Designing a nanobody against a Christensenella helix-turn-helix protein

The target is an HTH cro/C1-type domain-containing protein from Christensenella, or possibly one domain of it.

Target sequence: MVMKKFKLLRLKMYDQDITQEDIAQHIANVLNNTCSISHISDLFNGRSSWRMDEAYAVLDLLKVPHSELHKYFPKDGERSCFVQI

Starting nanobody (VHH): QVQLQESGGGLVQAGGSLRLSCAVSGIISSDSTRYWYRQAPGKQRELVAIILRNGVINYADSAKGRFTISRDNTKNTVYLQMDNLKPEDTAVYYCNARERLVYYWGQGTQVTVSS

The two are predicted to dock like this:
Amino acid sequence: MVMKKFKLLRLKMYDQDITQEDIAQHIANVLNNTCSISHISDLFNGRSSWRMDEAYAVLDLLKVPHSELHKYFPKDGERSCFVQI
Amino acid sequence: QVQLQESGGGLVQAGGSLRLSCAVSGIISSDSTRYWYRQAPGKQRELVAIILRNGVINYADSAKGRFTISRDNTKNTVYLQMDNLKPEDTAVYYCNARERLVYYWGQGTQVTVSS
Repeated sequence: MVMKKFKLLRLKMYDQDITQEDIAQHIANVLNNTCSISHISDLFNGRSSWRMDEAYAVLDLLKVPHSELHKYFPKDGERSCFVQI
Repeated sequence: QVQLQESGGGLVQAGGSLRLSCAVSGIISSDSTRYWYRQAPGKQRELVAIILRNGVINYADSAKGRFTISRDNTKNTVYLQMDNLKPEDTAVYYCNARERLVYYWGQGTQVTVSS
């Protein structure tokens, strides 16, 4: 069984028609550095950890208040319907 | 069915300005994500600017401070204001619209900046 990490974040992106490529472009734009698609893929699949500045930039892109960080970027990224912690 | 048509290209001297327009015909959301790309001869197509469905705007480094993307949702038209043009801006400029996983491309408009 394979569960997608960051389910709520992914649903918010779908609702706003925002892709992982859009996320990469936004992070690169606002943080004045490069942000590759492979880096974003690593973040969404849990192979790398989100930095706080990256997470806040994503919330800004989605027009989500920073106070909701924990909702979209939970510890370890899991929002599984099969596992609750 | 969905068609994008760029206009406003041409020949301009360095330091000058051009405003590109991209009109859309067919059934697509007027607030769908819009892109401007450019491709110089012998080079890969590169991103210039994005305006996302929710209105967020991003620019490539080469465009920051000189180019401005905007749109008029009532006319289903996106614009690229290009100021302080340089010879390296010479390229065919393409607009693109994305709705979900479907991409629509325009035919392109030539921009030539003479020194």

The site takes in helical residues, including Tyr14, Gln16, Asp22, Gln25, His26, Asn29 and Leu61, and loop residues such as Asp17, Ile18 and Lys63. Numbering runs sequentially along each chain, without an antibody scheme. Every structure and every change in binding here comes from computation, not from measurement. All swaps are in the nanobody, and each variant is compared with the parent sequence, the best design up to that point.

1. Problem: What follows from p.Tyr35Glu + p.Glu99Lys + p.Arg100Tyr, in CDR1 and CDR3? Solution: The variant is a far poorer predicted binder, and cannot be placed reliably on the target. In the parent, Tyr35 hydrogen-bonds to target Asp22, Arg100 bonds with target Tyr14 and Asp17, and Glu99 only grazes Asp17. Putting a carboxylate near Asp22 and removing an arginine near Asp17 could both hurt.

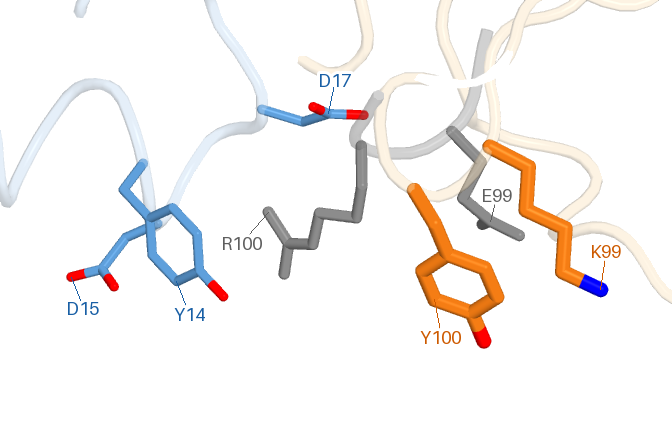
Swaps p.Arg100Tyr + p.Glu99Lys laid onto the parent's pose near target Tyr14, Asp15 and Asp17, with old side chains gray, new ones orange and target residues blue. Each close-up shows one of several predicted models, with close polar atoms joined by dashes; the text counts only contacts that most of the models share.

2. Problem: How does p.Arg53Asp + p.Asn58Gly + p.Glu99Ser, in CDR2 and CDR3, fare? Solution: It comes out far behind in the prediction, with no trustworthy pose. The parent's Asn58 hydrogen-bonds to target His26 and Asn29, and glycine has no side chain to do that. Arg53 and Glu99 make only glancing contact, though Asp53 might be repelled by target Asp17.

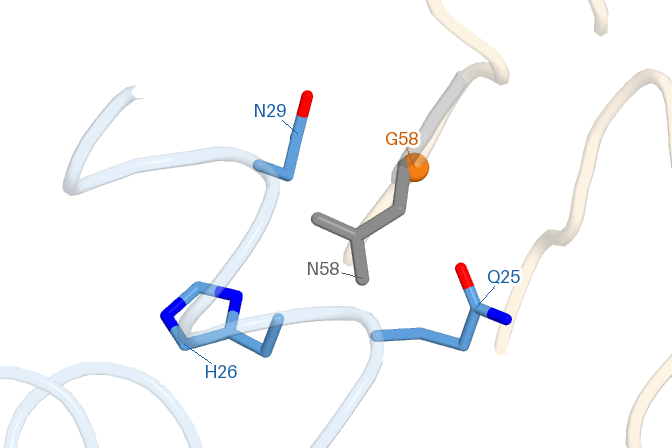
Swap p.Asn58Gly laid onto the parent's pose beside target Gln25, His26 and Asn29.

3. Problem: What does p.Val56Thr + p.Arg100Lys, in CDR2 and CDR3, do? Solution: The pair is predicted to diminish binding. Thr56 rests on target Leu61 as valine did, but Lys100 loses the hydrogen bonds to target Tyr14 and Asp17, and the nanobody's Asn54 loses its backbone bond to target Lys63. Lysine keeps the charge, so arginine's broad hydrogen-bonding head may be what is missed.

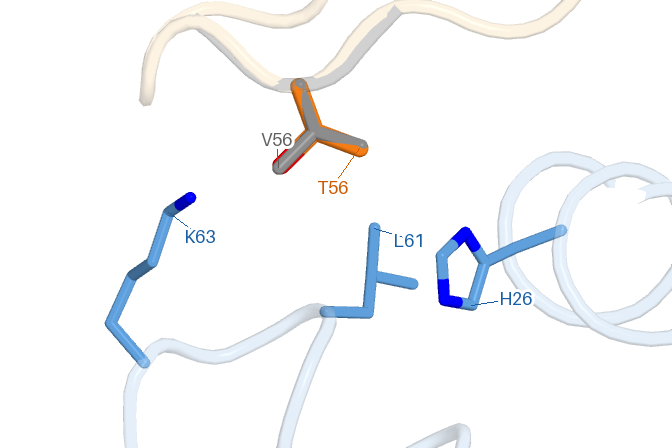
Swap p.Val56Thr with target His26, Leu61 and Lys63.

4. Problem: What happens with p.Arg98Val + p.Arg100Pro, both in CDR3? Solution: The variant is much less likely to bind, by the model, and its position is uncertain. The parent's Arg98 forms salt bridges with target Asp17 and Asp22, and hydrogen-bonds to the Asp17 backbone. The swaps strip positive charge from this acidic patch, and proline also lacks the backbone NH that could bond to Asp17.

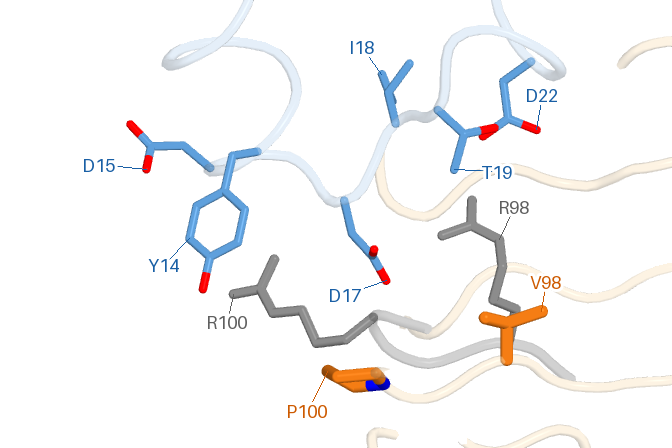
Swaps p.Arg98Val + p.Arg100Pro laid onto the parent's pose near target Tyr14, Asp17 and Asp22.

5. Problem: Where does p.Asn54Thr + p.Val56Tyr, in CDR2, leave the complex? Solution: It is predicted to destabilize the complex severely, and no dependable arrangement emerges. The parent's Asn54 hydrogen-bonds to target Gln16, the Leu61 backbone and Lys63, while Val56 lies against Leu61. Reshaping two close neighbors at once may unsettle the loop, but neither swap can be blamed separately.

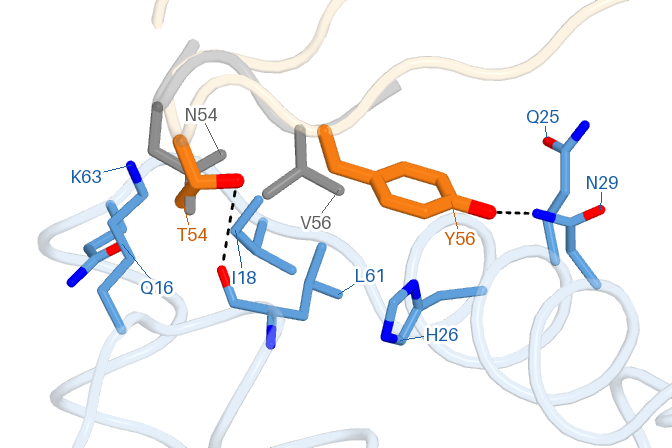
Swaps p.Asn54Thr + p.Val56Tyr with target Gln16, His26, Leu61 and Lys63.

6. Problem: What of p.Leu52Phe + p.Asn54Thr + p.Val56Trp, all in CDR2? Solution: The prediction puts it far behind, again without a credible pose. The parent's Leu52 sits against target Asp22 and Leu61, so all three swaps alter residues that meet Leu61. Adding large rings while changing the hydrogen-bonding residue between them may be more than this surface accommodates.

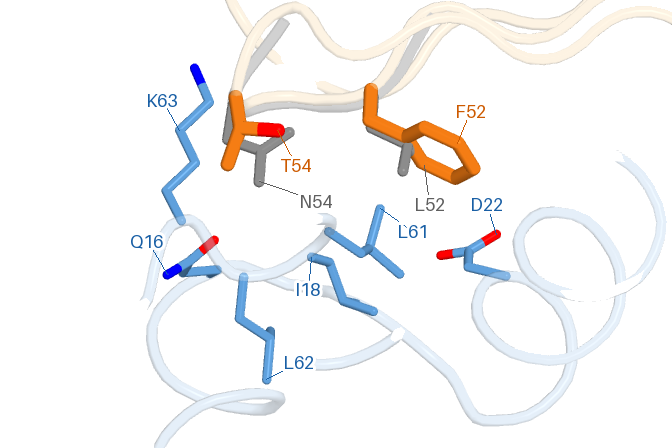
Swaps p.Asn54Thr + p.Leu52Phe laid onto the parent's pose near target Gln16, Asp22 and Leu61.

7. Problem: How does p.Leu52Tyr + p.Arg53Lys, in CDR2, compare? Solution: This is a better predicted binder, and it becomes the parent sequence. Tyr52 keeps leucine's contacts with target Asp22 and Leu61 and also reaches Ile18, while Lys53, like arginine, only brushes Gln16 and Asp17. The nanobody's Arg100 gains a salt bridge to target Asp17 and settles against Tyr14. Wider coverage by the ring is a plausible cause, although the swaps come together.

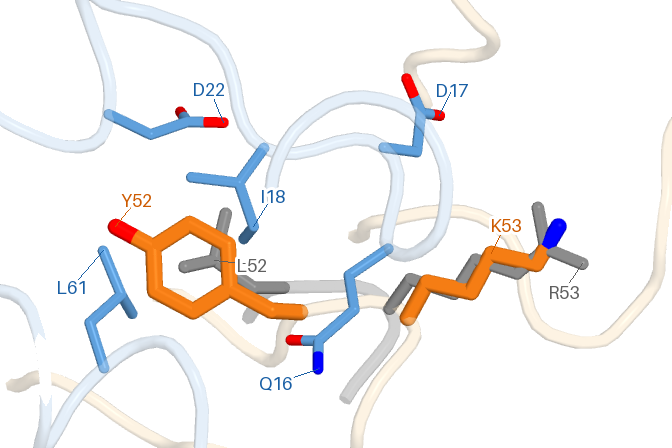
Swaps p.Leu52Tyr + p.Arg53Lys with target Gln16, Asp17, Ile18, Asp22 and Leu61.

8. Problem: What results from p.Tyr35Phe + p.Val56Tyr + p.Glu99Tyr, one in each CDR? Solution: Predicted binding is about unchanged, and the parent stays. Tyr56 trades valine's contact with target Lys63 for His26 and Asp60, keeping Leu61, and Lys53 moves against target Asp17. However, Phe35 lacks the hydroxyl that bonded to target Asp22, and Tyr99 makes no lasting contact. Ile50 also leaves target Gln25, and Arg100 leaves target Tyr14. Gains and losses seem to cancel.

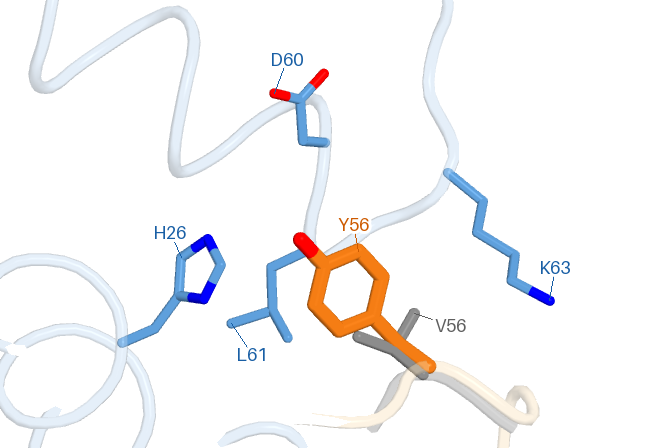
Swap p.Val56Tyr with target His26, Asp60, Leu61 and Lys63.

9. Problem: What does p.Tyr52Phe + p.Val56Phe, in CDR2, bring? Solution: It comes out roughly level in the prediction and is not kept. Phe56 spreads over target His26, Asp60 and Leu61, but Phe52 no longer reaches target Ile18, and the nanobody's Ile50 loses target Gln25. The extra surface at 56 may simply offset these losses.

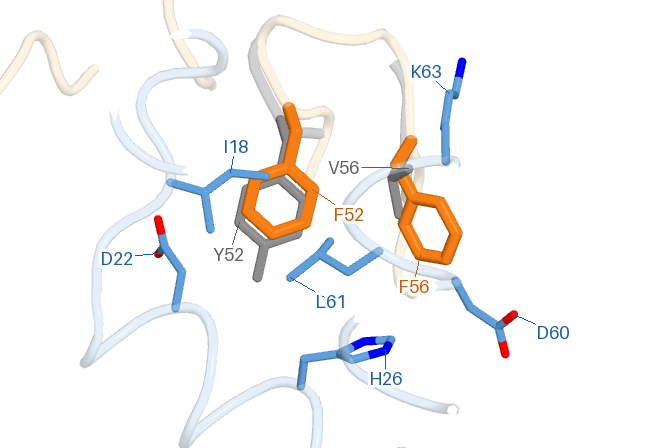
Swaps p.Tyr52Phe + p.Val56Phe with target Ile18, Asp22, His26, Asp60 and Leu61.

10. Problem: How does p.Gly55Gln + p.Val56Leu + p.Tyr59His, in CDR2, turn out? Solution: The variant is less likely to bind, by the model. Gln55 merely skims target Lys63, Leu56 repeats valine's contacts with Leu61 and Lys63, and His59 keeps tyrosine's backbone hydrogen bond to target Asn29. Ile50 loses target Gln25, but so it did in variants that came out level. The contacts explain little here, though replacing a flexible glycine may strain the loop.

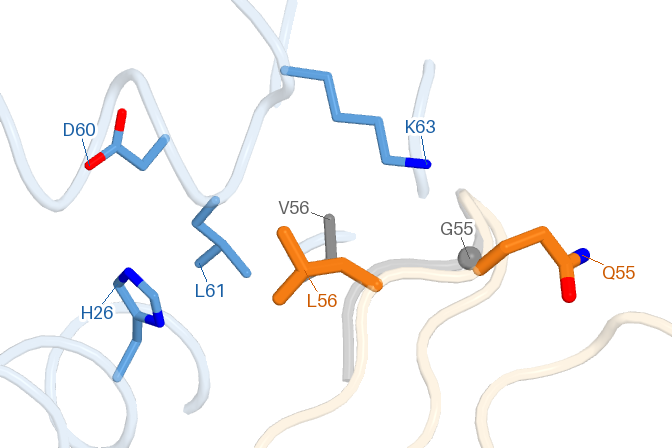
Swaps p.Val56Leu + p.Gly55Gln with target His26, Asp60, Leu61 and Lys63.

11. Problem: What is the effect of p.Val56Phe + p.Tyr59Leu, in CDR2? Solution: The pair is predicted to boost binding and is carried forward. Phe56 gives up target Lys63 but covers His26, Asp60 and Leu61, and Leu59 retains the backbone bond to target Asn29. Unlike in variant 9, Tyr52 remains and Ile50 stays against target Gln25. The ring may therefore add surface at little cost, though Leu59 could contribute too.

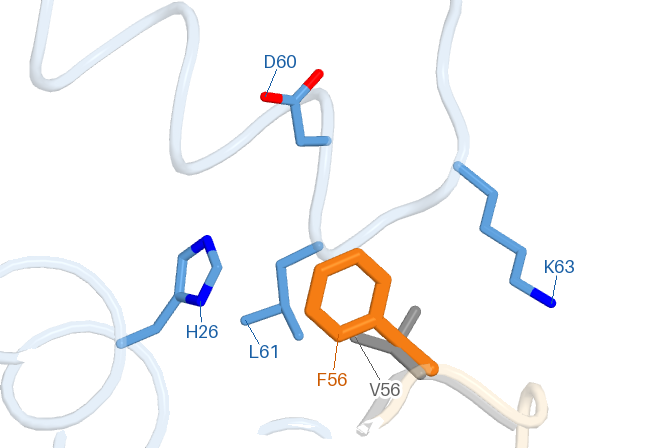
Swap p.Val56Phe with target His26, Asp60, Leu61 and Lys63.

12. Problem: What comes of p.Tyr35Arg + p.Asn54Thr + p.Phe56Val, in CDR1 and CDR2? Solution: The variant comes out ahead in the prediction and becomes the parent sequence. Arg35 turns the hydrogen bond with target Asp22 into a salt bridge. Thr54 gives up the bonds to target Gln16 and Lys63, keeps the one to the Leu61 backbone, and nestles against Gln16, Ile18 and Leu62. Val56 returns to target Leu61 and Lys63, and the nanobody's Tyr103 gains a hydrogen bond to target Glu21. Thr54 has an aromatic residue at 56 in variants 5 and 6, so it may prefer a small neighbor, but other positions differ too.

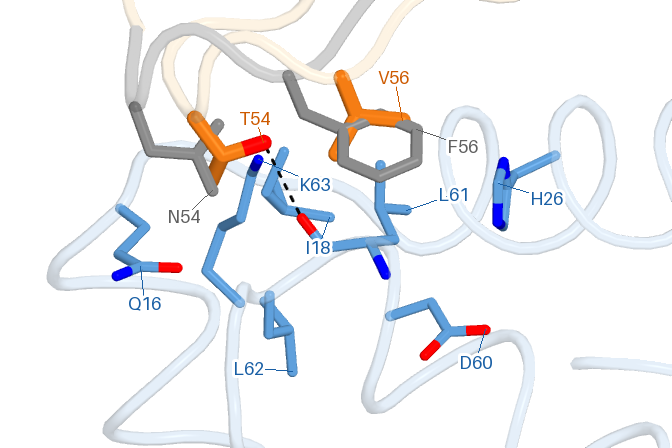
Swaps p.Asn54Thr + p.Phe56Val with target Gln16, Ile18, His26, Leu61 and Leu62.

13. Problem: How does p.Arg35Asn + p.Asn58Pro, in CDR1 and CDR2, perform? Solution: It is a much poorer predicted binder, with no reliable placement. Short, neutral Asn35 cannot form a salt bridge with target Asp22. Proline cannot reproduce the bonds from Asn58 to target His26 and Asn29, and may distort the backbone. Either swap could be responsible.

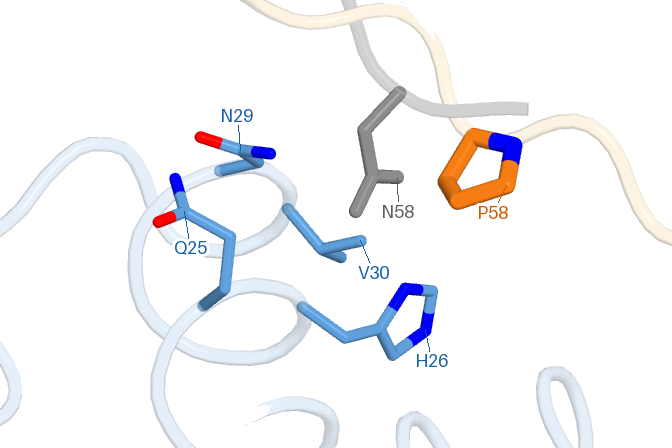
Swap p.Asn58Pro with target Gln25, His26, Asn29 and Val30.

14. Problem: What happens under p.Tyr52Gly + p.Lys53Thr + p.Arg100Tyr, in CDR2 and CDR3? Solution: Predicted binding falls steeply, and the model finds no convincing pose. Glycine removes the ring that covers target Ile18, Asp22 and Leu61, and Tyr100 cannot replace the salt bridge to target Asp17. Lys53 has little contact to lose, so the other swaps are the likelier causes.

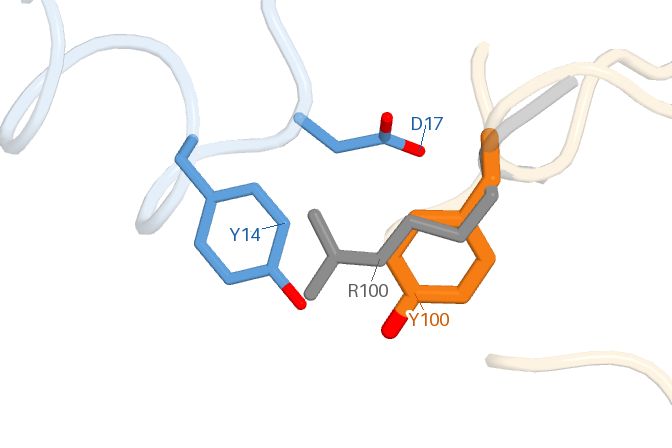
Swap p.Arg100Tyr laid onto the parent's pose beside target Tyr14 and Asp17.

15. Problem: What does p.Arg35Gly + p.Ile50Val + p.Lys53Gln, in CDR1 and CDR2, do? Solution: It is predicted to destabilize the complex greatly. Gly35 loses target Asp22, and the shorter Val50 loses target Gln25. Gln53 now leans on target Gln16, while Thr54 exchanges target Ile18 for Lys63. In CDR3, Arg98 loses its salt bridge to target Asp17 and Arg100 its bond to the Tyr14 backbone. Trimming side chains and charge appears to loosen the interface well beyond the swapped positions.

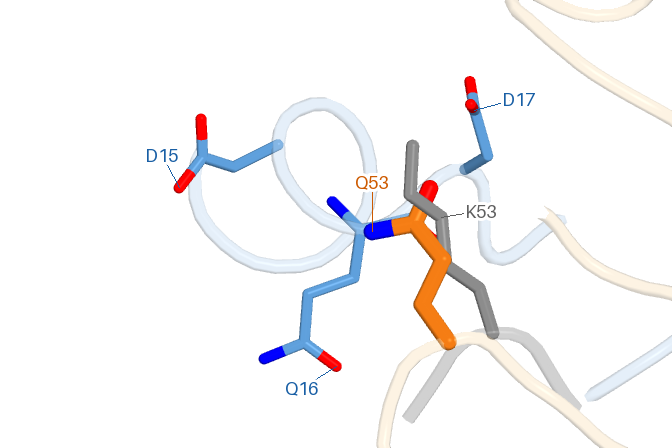
Swap p.Lys53Gln with target Asp15, Gln16 and Asp17.

16. Problem: Where does p.Tyr52His + p.Asn58Val + p.Arg100Asn, in CDR2 and CDR3, land? Solution: It lands far behind in the prediction, and its pose is in doubt. His52 offers a smaller, more polar ring to target Ile18 and Leu61. Val58 has no amide for target His26 and Asn29, and Asn100 has no charge for Asp17. The shares of these changes cannot be separated.

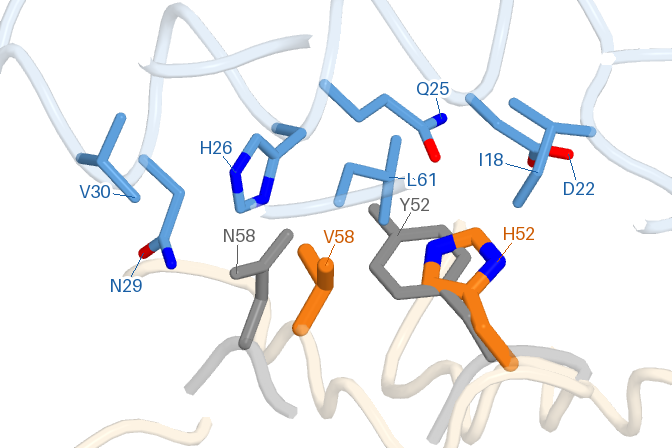
Swaps p.Tyr52His + p.Asn58Val with target Ile18, Asp22, His26, Asn29 and Leu61.

17. Problem: What follows from p.Ile50Val + p.Arg98Lys, in CDR2 and CDR3? Solution: By the model, the variant is far less likely to bind. Val50 only just reaches target Gln25, yet Lys98 preserves arginine's bonds with target Asp17 and Asp22, and Arg35 gains a hydrogen bond to Gln25. The contacts do not account for so large a drop.

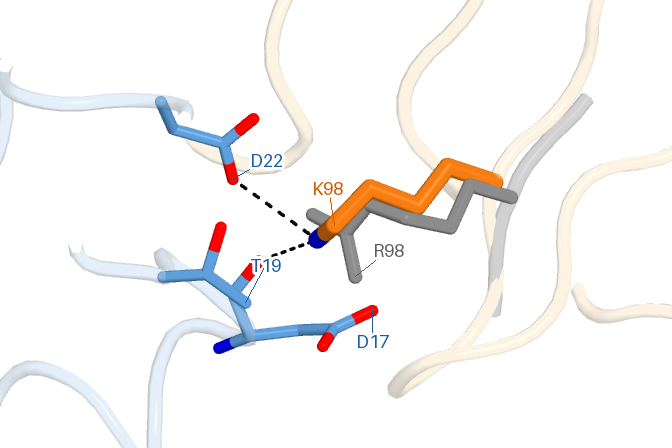
Swap p.Arg98Lys with target Asp17, Thr19 and Asp22.

The best design overall is variant 12, a far better predicted binder than the start, with a confidently modelled interface. It carries p.Tyr35Arg + p.Leu52Tyr + p.Arg53Lys + p.Asn54Thr + p.Tyr59Leu.

Final sequence: QVQLQESGGGLVQAGGSLRLSCAVSGIISSDSTRRWYRQAPGKQRELVAIIYKTGVINLADSAKGRFTISRDNTKNTVYLQMDNLKPEDTAVYYCNARERLVYYWGQGTQVTVSS

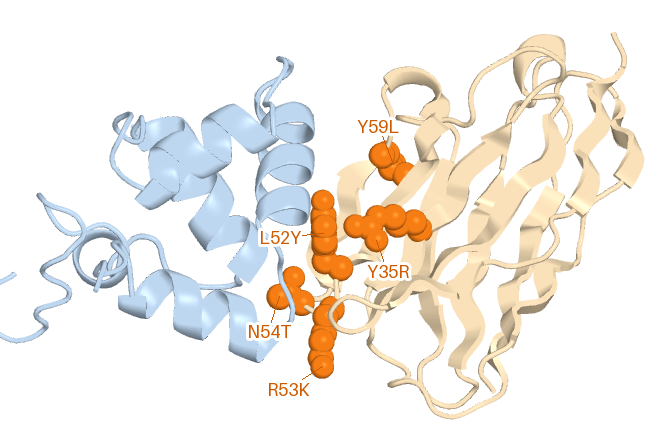
The whole final complex, with the target pale blue, the nanobody pale orange and side chains that differ from the start as orange spheres.

What does this target want from a binder? The predictions favor arginines at nanobody positions 35, 98 and 100, facing the target's acidic Asp17 and Asp22. Over the target's hydrophobic Ile18, Leu61 and Leu62, they favor tyrosine at 52 and compact threonine at 54, with valine beside them at 56. A ring at 56 is accommodated only in variants that have Asn54. Along the helix bearing Gln25, His26 and Asn29, they favor nonpolar Leu47 and Ile50 on the nanobody, the amide of Asn58, and a backbone bond from position 59, which several side chains permit. Nanobody Tyr103 adds a hydrogen bond to target Glu21.

Since every variant combines swaps, the warnings apply to combinations. The predictions disfavor those that put acids near the aspartates, replace Arg98 or Arg100 even with lysine, remove Asn58, shorten Ile50, put glycine or proline at contact positions, or pair Thr54 with a large ring at 56.